# Side-chain replacements in an antibody Fv against an Lrp/AsnC ligand binding domain

The target is an Lrp/AsnC ligand binding domain-containing protein from Rhodobacterales: MNTVFIQIRCKPGSTYAVADEIALRENYAELHSTSGDWDLLLKLYIPEGEDTGRFINDYILDIVGIERTHTILTFKAF

The starting Fv, with heavy (HC) and light (LC) chains each numbered sequentially: VH: EVQLQQSGAELVKPGSSVKISCKTSGDIFSPGALNWVKQSHGKSLEWIGNITSRIRFTRYNQKFKGKATLTVDKSSSTAYIQLNSLTSEDSAVYYCARRRYDEDDYHTHSFAYWGQGTTLTVSS VL: DIVMTQSPASLSASVGDTVTITCRASEFIDDYLTWYQQKQGGSPQLLVYAASNLADAVPSRFSGSGSGTQFSLKINRLQPEDFGTYYCQHSYSYPWAFGGGTKLEIK

This is the structural model for those sequences.
């Protein structure tokens, strides 16, 4: 399992709707609202052997209300 | 280049079930959900639902819950729609469709790729 | 659920004419509006995405406009290959839905 974080910027007024859509997929580790330039922080565990980008896109590509994302890869948990 | 190849026409009896397939060429480059669309009598189009291939998340138009079941066989890059308890109202052309893949495009949910359609006839 | 209403249901026009097809959403859909063309015997084909953007290889005589709830597809200088049925579709919220279609026939 590889851990990734995804910062999500939502269209104005869409943050709760986007969060609800992510929750329906049920396979996320954590989801938080954040301040600043991003609206949500999503933590995912990527199964070993899966293509990271395609797995993330299966998760969020078809969600309505997302403007942009930024994926943060991780290397080691302390 | 994405190509969607659907199974052939079906003629079935009322009350039966049918399974229509949609095979994706270039499946290694086909992220996102595969959508199914019903076209009745060469007229109205209705979105049935979609399914993702890796996490197998399904979403149905409420109108088709219980009528349609969407599945994916990842090893053969084939998506399926099963239609149950068939009536004459289910007679239609069924399409699979998907959007263009573009890593940073979360705005465009338009169907750029369509299968050739599968004609389903439910005869009394 | 958001309902898409297209008008007119059918339209007769001559080669060289300019026509406008409209699509109205029952609720706000921003610019999440798509236009498809379906020729007889074929699958729908993407014409316009995000209300106003032409898909690849679509001639510039097609143009889409609108936002919110009212949208239009304009076809200038109609060509013989433009006759067929046109559909709008919203993708603002699930379930996605199509308009009832506009059949464009040669006069």
């Amino acid at each position: 399992m590889n851990t990734v974080f995804i910062q999500i910027r939502c269209k104005p007024g869409s943050t709760y709707a986007v969060a609800d859509e992510i929750a329906l997929r049920e396979n996320y580790a954590e989801l938080h609202s954040t301040s600043g330039d991003w609206d949500l922080l999503l933590k995912l565990y990527i199964p070993e052997g899966e293509d990271t980008g395609r797995f993330i896109n299966d998760y969020i590509l078809d969600i309505v209300g997302i403007e942009r994302t930024h994926t943060i890869l991780t290397f080691k948990a302390f | 280049e994405v190509q969607l190849q659907q199974s052939g026409a079906e003629l079935v009896k009322p009350g039966s079930s049918v399974k229509i397939s949609c095979k994706t060429s270039g499946d290694i480059f086909s992220p996102g959900a595969l959508n199914w669309v019903k076209q009745s009598h060469g007229k109205s189009l209705e979105w049935i639902g979609n399914i993702t291939s890796r996490i197998r998340f399904t979403r149905y138009n409420q109108k088709f819950k219980g009528k349609a079941t969407l599945t994916v066989d990842k090893s053969s890059s084939t998506a399926y729609i099963q239609l149950n308890s068939l009536t004459s109202e289910d007679s239609a052309v069924y399409y699979c469709a998907r959007r263009r893949y573009d890593e940073d495009d979360y705005h465009t949910h338009s169907f750029a790729y369509w299968g050739q359609g599968t004609t389903l006839t439910v005869s009394s | 659920d958001i309902v898409m209403t297209q008008s007119p249901a059918s339209l007769s026009a001559s080669v060289g004419d300019t026509v406008t097809i409209t699509c109205r959403a029952s609720e706000f859909i921003d610019d999440y509006l798509t236009w498809y063309q379906q020729k007889q015997g074929g699958s729908p084909q993407l014409l316009v995405y995000a209300a106003s953007n032409l898909a690849d290889a679509v001639p510039s005589r097609f143009s889409g406009s609108g936002s919110g709830t009212q949208f239009s597809l304009k076809i200038n200088r109609l060509q013989p290959e433009d006759f067929g049925t046109y559909y709008c579709q919203h993708s603002y919220s699930y379930p996605w839905a199509f308009g009832g279609g506009t059949k464009l026939e040669i006069k």

Every structure and binding outcome here is predicted by computation, not measured.

## 1. HC F57L and HC H107N

With HC F57L and HC H107N, predicted binding weakens. In the starting design, HC Phe57 in CDR-H2 rests against the target's helical Leu24 and Arg25, while HC His107 in CDR-H3 grazes target Lys11. The mutant cannot be placed reliably, so neither replacement can be singled out.

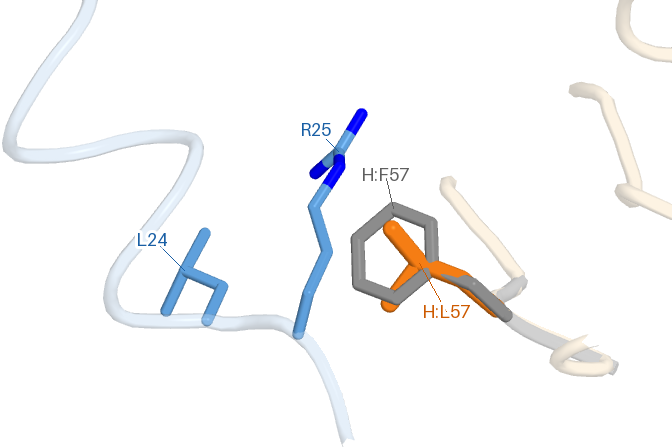
HC F57L beside target Leu24 and Arg25, with the old side chain gray, the new one orange and target residues blue. Dashes in these pictures mark polar contacts in a single prediction; some don't hold up in repeat predictions, and the text doesn't count them.

## 2. HC F57E

Under HC F57E, the computed affinity moves downward. Glutamate might seem a natural partner for target Arg25, but it only brushes Leu24, Arg25 and Glu26. Despite new packing elsewhere, on target Leu61 and Val64, the loss suggests that this spot prefers a nonpolar surface to a charge.

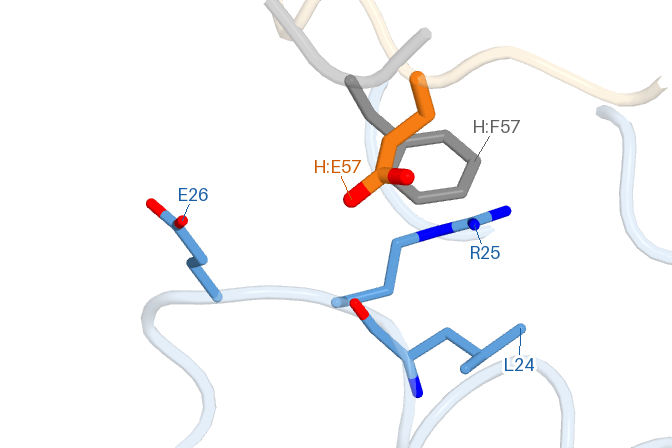
HC F57E with target Leu24, Arg25 and Glu26.

## 3. HC R54W, HC F57I and LC S91P

Probably, HC R54W, HC F57I and LC S91P leave the binder holding the target about as tightly in the model. In CDR-H2, tryptophan gives up HC Arg54's salt bridge to target Glu50 and its packing on Phe55, but avoids the like-charge approach to target Arg54. HC Ile57 keeps only the Arg25 contact, and LC position 91 still skims target Val64. Losses and gains may cancel, and the starting design stays.

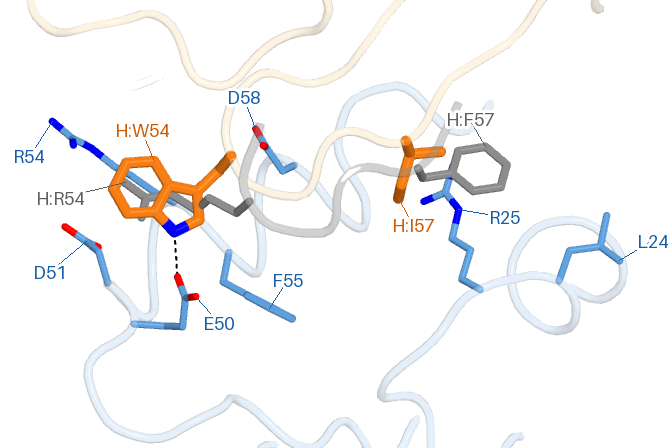
HC R54W and HC F57I with target Leu24, Arg25, Glu50, Arg54, Phe55 and Asp58.

## 4. HC F29S, HC R54K and HC E103Q

With HC F29S, HC R54K and HC E103Q, predicted binding weakens sharply. Beforehand, HC Phe29 only grazes target Arg54, and HC Glu103 has no lasting contact. Lysine keeps HC Arg54's charge but lacks its flat guanidinium group, which could matter against target Glu50, Phe55 and Asp58. No dependable complex emerges to test that idea.

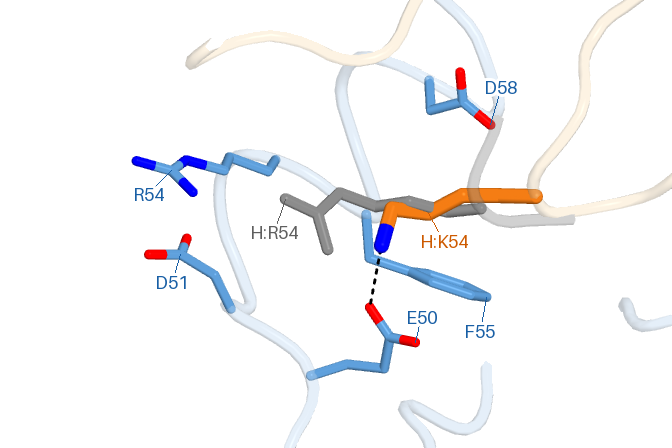
HC R54K with target Glu50, Arg54, Phe55 and Asp58.

## 5. HC R59G

Under HC R59G, the modelled affinity falls steeply. HC Arg59 in CDR-H2 forms a salt bridge with target Glu21, and without it the binder finds no convincing placement. That pairing seems to outweigh the like charge of nearby target Arg25, though glycine may also loosen the backbone.

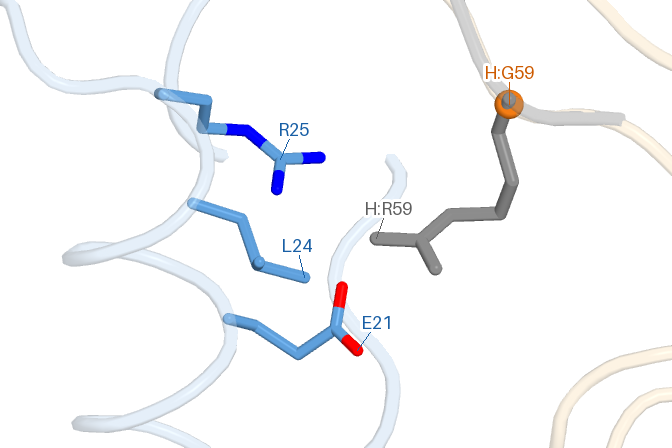
HC R59G, laid onto the earlier design's pose, with target Glu21, Leu24 and Arg25.

## 6. HC T108N

HC T108N probably leaves the binder gripping the target more tightly, by prediction. Neither threonine nor asparagine at this CDR-H3 position touches the target consistently, so the contacts do not explain the gain. This mutant becomes the best design so far.

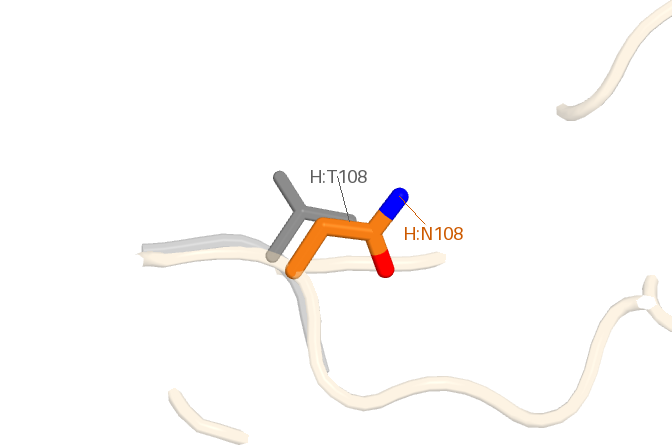
HC T108N, with no target residue close enough to draw.

## 7. HC Y106D and LC Y94G

With HC Y106D and LC Y94G, computed binding weakens greatly. HC Tyr106 in CDR-H3 lies across target Ile60, Leu61, Ile66, Arg68 and Thr69, hydrogen-bonding to the last. Aspartate, short and charged, keeps none of this largely hydrophobic patch. In CDR-L3, glycine trades light contacts with target Glu21 and Asp62 for a backbone hydrogen bond to Glu21, and the binder shifts position. The lost HC ring is the likelier cause, but it is not tested alone.

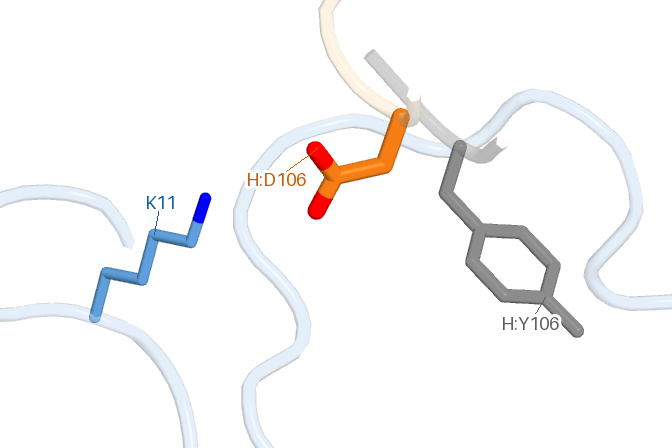
HC Y106D, with the old binder laid onto the new pose and target Lys11 drawn.

## 8. HC S53N and HC H109R

Under HC S53N and HC H109R, the predicted affinity drops a long way. HC Ser53 lightly touches target Asp58, and HC His109 sits against Asp62 in a target loop. Arginine looks complementary to that aspartate, yet no reliable complex forms. Both new side chains are larger, so crowding at either site is possible.

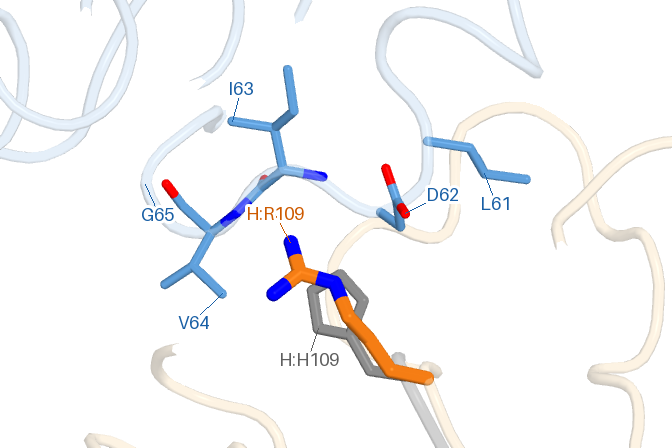
HC H109R with the target loop from Leu61 to Gly65.

## 9. HC D104S and HC H109M

Probably, HC D104S and HC H109M leave the modelled binder holding on less tightly. HC position 104 stays clear of the target. Methionine keeps the packing on target Asp62 and adds Val64, but HC His107 loses a hydrogen bond to target Lys11. Extra packing does not guarantee a gain, and either replacement could be responsible.

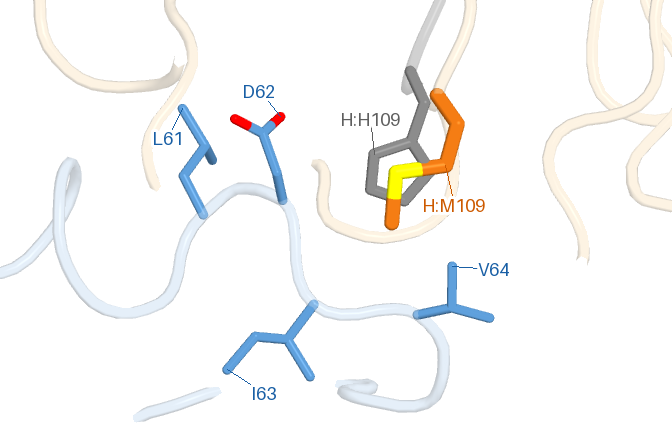
HC H109M with target Leu61, Asp62, Ile63 and Val64.

## 10. HC I55Y and LC S91G

With HC I55Y and LC S91G, predicted binding weakens severely. HC Ile55 in CDR-H2 nestles among the target's helical Arg25, Phe55, Asp58 and Tyr59. Tyrosine packs against Arg25 and Asn27 instead, leaving both aromatic partners, perhaps because its ring is too large. LC Gly91 also loses serine's faint contact with target Val64.

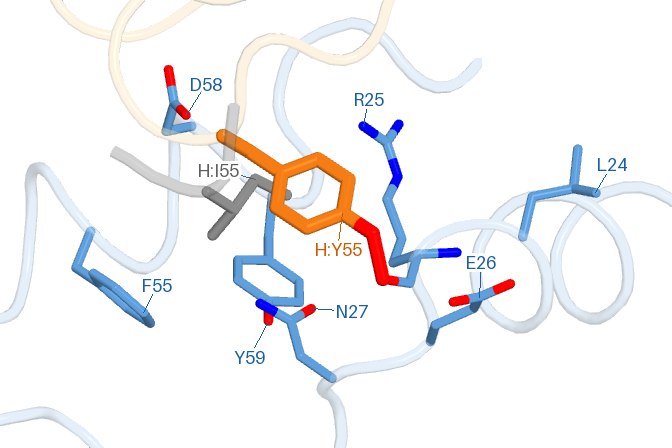
HC I55Y with target Arg25, Asn27, Phe55, Asp58 and Tyr59.

## 11. HC S30T

Under HC S30T, the computed affinity hardly moves. Both side chains at this CDR-H1 position just skim target Arg54, so the added methyl group seems to have little to do. LC Tyr32 loses its packing on target Val64 at no evident cost. The replacement is not kept.

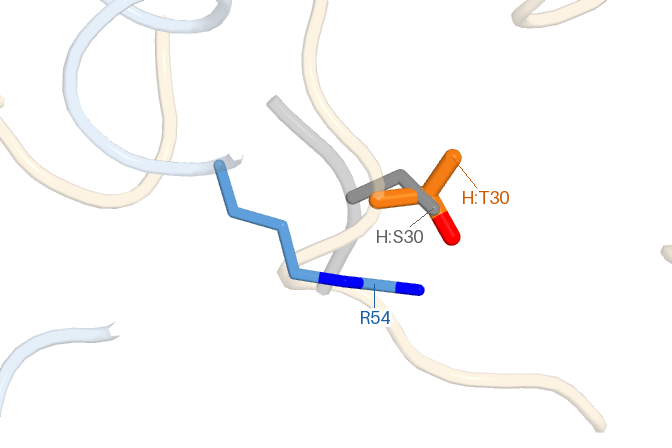
HC S30T beside target Arg54.

## 12. HC F29D and HC S30T

HC F29D and HC S30T probably leave the binder more tightly bound in the prediction. HC Phe29 has no lasting contact in the best design so far, whereas Asp29 makes a backbone hydrogen bond with target Arg54. HC Arg54 also moves away from that like charge and packs on target Glu50, although two backbone hydrogen bonds to target Asp58 disappear. Since S30T alone is neutral, F29D likely drives the gain. Both are carried forward.

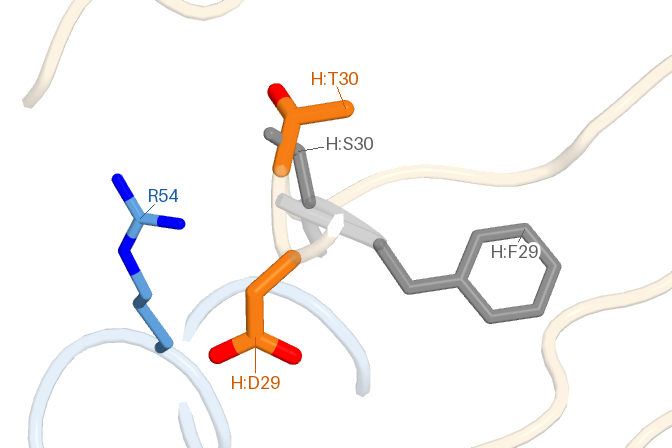
HC F29D and HC S30T beside target Arg54.

## 13. HC D29S, HC L34M and LC Y94R

With HC D29S, HC L34M and LC Y94R, predicted binding holds roughly steady. HC Ser29 keeps the backbone hydrogen bond to target Arg54 and adds another hydrogen bond, so a negative charge may be unnecessary here. HC position 34 stays out of contact. LC Arg94, like the tyrosine, bonds to the backbone of target Asp62, but brings a positive charge near target Arg25. None is kept.

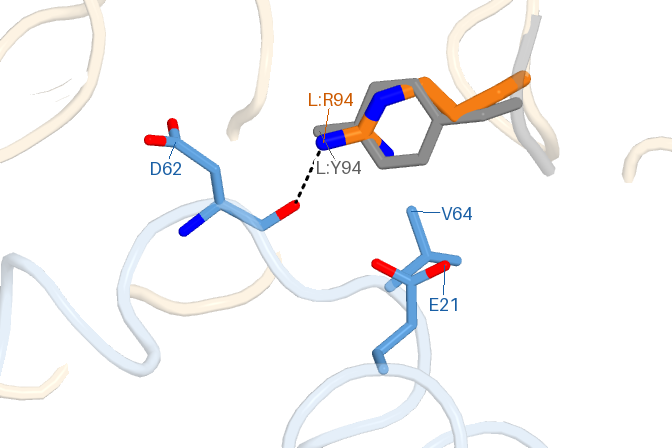
LC Y94R with target Glu21, Asp62 and Val64.

## 14. HC I28T, HC L34M and LC S52D

Under HC I28T, HC L34M and LC S52D, the modelled affinity moves upward. None of these positions, in CDR-H1 and CDR-L2, touches the target steadily before or after. Around target Asp58, HC Pro31 gains packing and HC Arg54 regains a backbone hydrogen bond, while HC Thr52 and Ile55 lose packing. The effect is presumably indirect and cannot be assigned to one replacement. All three join the best design so far.

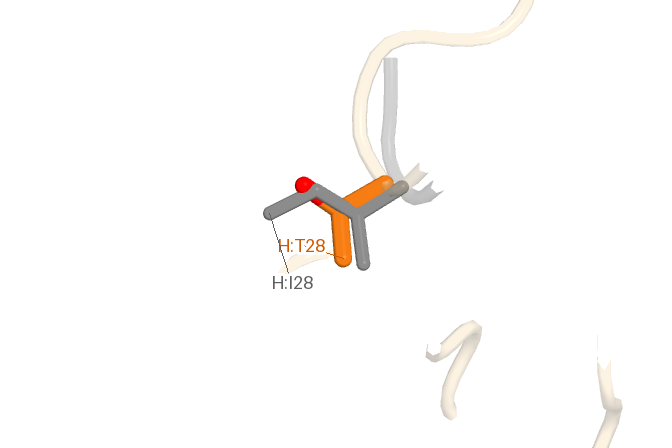
HC I28T, with no target residue near enough to draw.

## 15. HC F57M, HC Y106L and LC Y32N

Probably, HC F57M, HC Y106L and LC Y32N leave the binder far less tightly attached in the model. HC Met57 keeps target Leu24 but not Arg25. HC Leu106 reaches only target Ile60 and Arg68 and cannot make tyrosine's hydrogen bonds to Asn57 and Thr69. In CDR-L1, Asn32 loses tyrosine's hold on target Lys11 and Val64, and the salt bridge from LC Asp30 to Lys11 goes too. Three rings vanish together, so their shares are unknown.

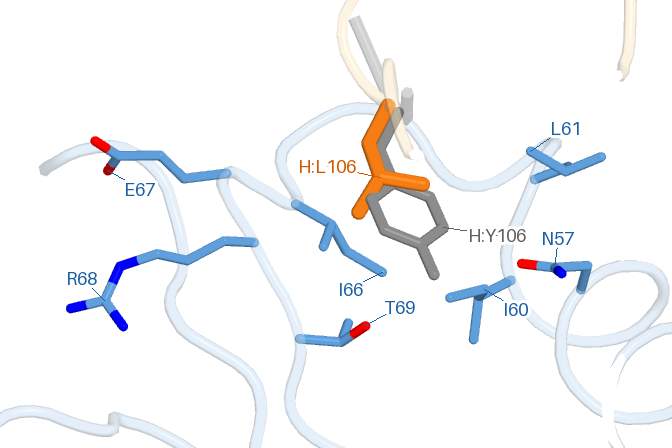
HC Y106L with target Asn57, Ile60, Leu61, Ile66, Arg68 and Thr69.

## 16. HC I55Y

With HC I55Y alone, predicted binding weakens drastically. This time tyrosine keeps target Phe55 and Tyr59 and adds Asn27 and Asp58, but loses Arg25. In neither tyrosine mutant does the ring bridge Arg25 and the aromatic pair as isoleucine does, which suggests that shape matters more here than added surface.

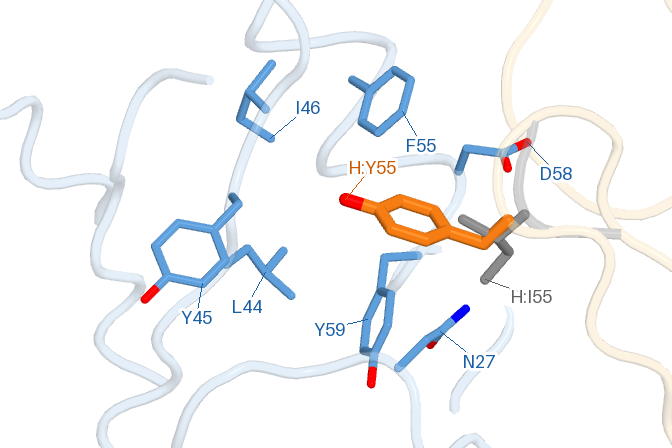
HC I55Y with target Asn27, Phe55, Asp58 and Tyr59.

## 17. HC P31Q

Under HC P31Q, the computed affinity falls heavily. HC Pro31 in CDR-H1 fits against the target helix at Arg54, Asn57 and Asp58. Glutamine packs only on Arg54 and hydrogen-bonds to Asn57, while HC Tyr106 loses its own bond to Asn57. Proline's compact ring and rigid backbone are probably worth more than the new polar contact.

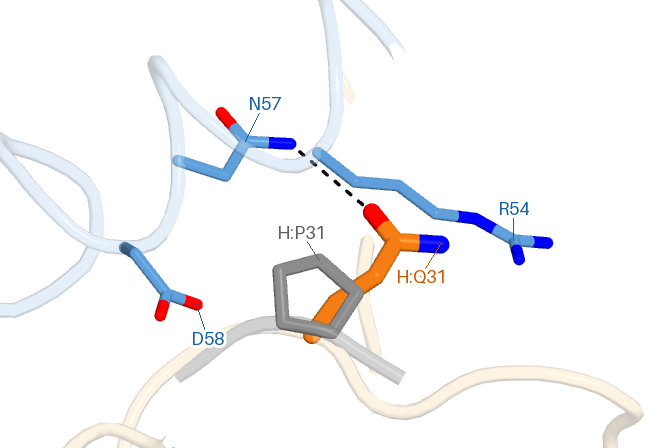
HC P31Q with target Arg54, Asn57 and Asp58.

## What this target wants

The best design overall is mutant 14, predicted to bind far better than the start. It carries HC I28T, F29D, S30T, L34M and T108N, plus LC S52D.

Its sequence is: VH: EVQLQQSGAELVKPGSSVKISCKTSGDTDTPGAMNWVKQSHGKSLEWIGNITSRIRFTRYNQKFKGKATLTVDKSSSTAYIQLNSLTSEDSAVYYCARRRYDEDDYHNHSFAYWGQGTTLTVSS VL: DIVMTQSPASLSASVGDTVTITCRASEFIDDYLTWYQQKQGGSPQLLVYAADNLADAVPSRFSGSGSGTQFSLKINRLQPEDFGTYYCQHSYSYPWAFGGGTKLEIK

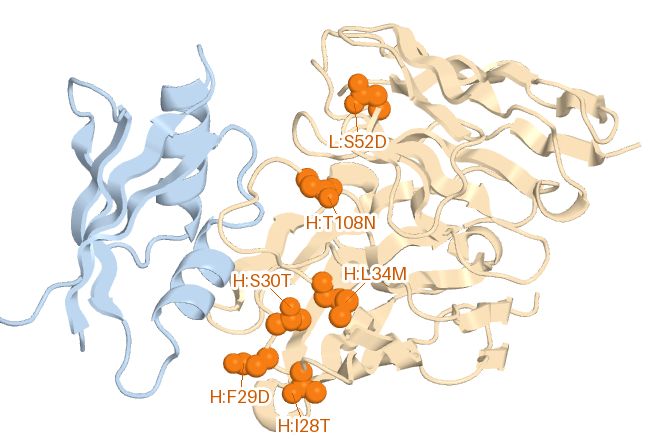
The whole final complex, with the target pale blue, the binder pale orange and side chains that differ from the start as orange spheres.

The predictions favor keeping the core contacts, most clearly where single replacements test them. HC Pro31 supplies a compact ring against the target's Arg54 helix, and HC Ile55 a branched hydrophobe among target Arg25, Phe55 and Tyr59. HC Phe57 lays a nonpolar face on target Leu24 and Arg25, and HC Arg59 pairs with target Glu21.

Evidence from combined replacements also favors tyrosines that both pack and hydrogen-bond: HC Tyr106 on the target's Ile60, Leu61, Ile66 and Thr69 patch, and LC Tyr32 at target Lys11. HC His109 against target Asp62 seems worth keeping. HC Arg54 forms salt bridges with target Glu50 and Asp58, though one combination tolerates tryptophan there.

The predicted gains lie at the rim or outside the interface, including a small polar residue at HC position 29 near target Arg54. Avoid a bulky ring at HC 55, an acid at HC 57, stripping the side chain from HC 59, or trading HC Pro31 for a flexible polar residue.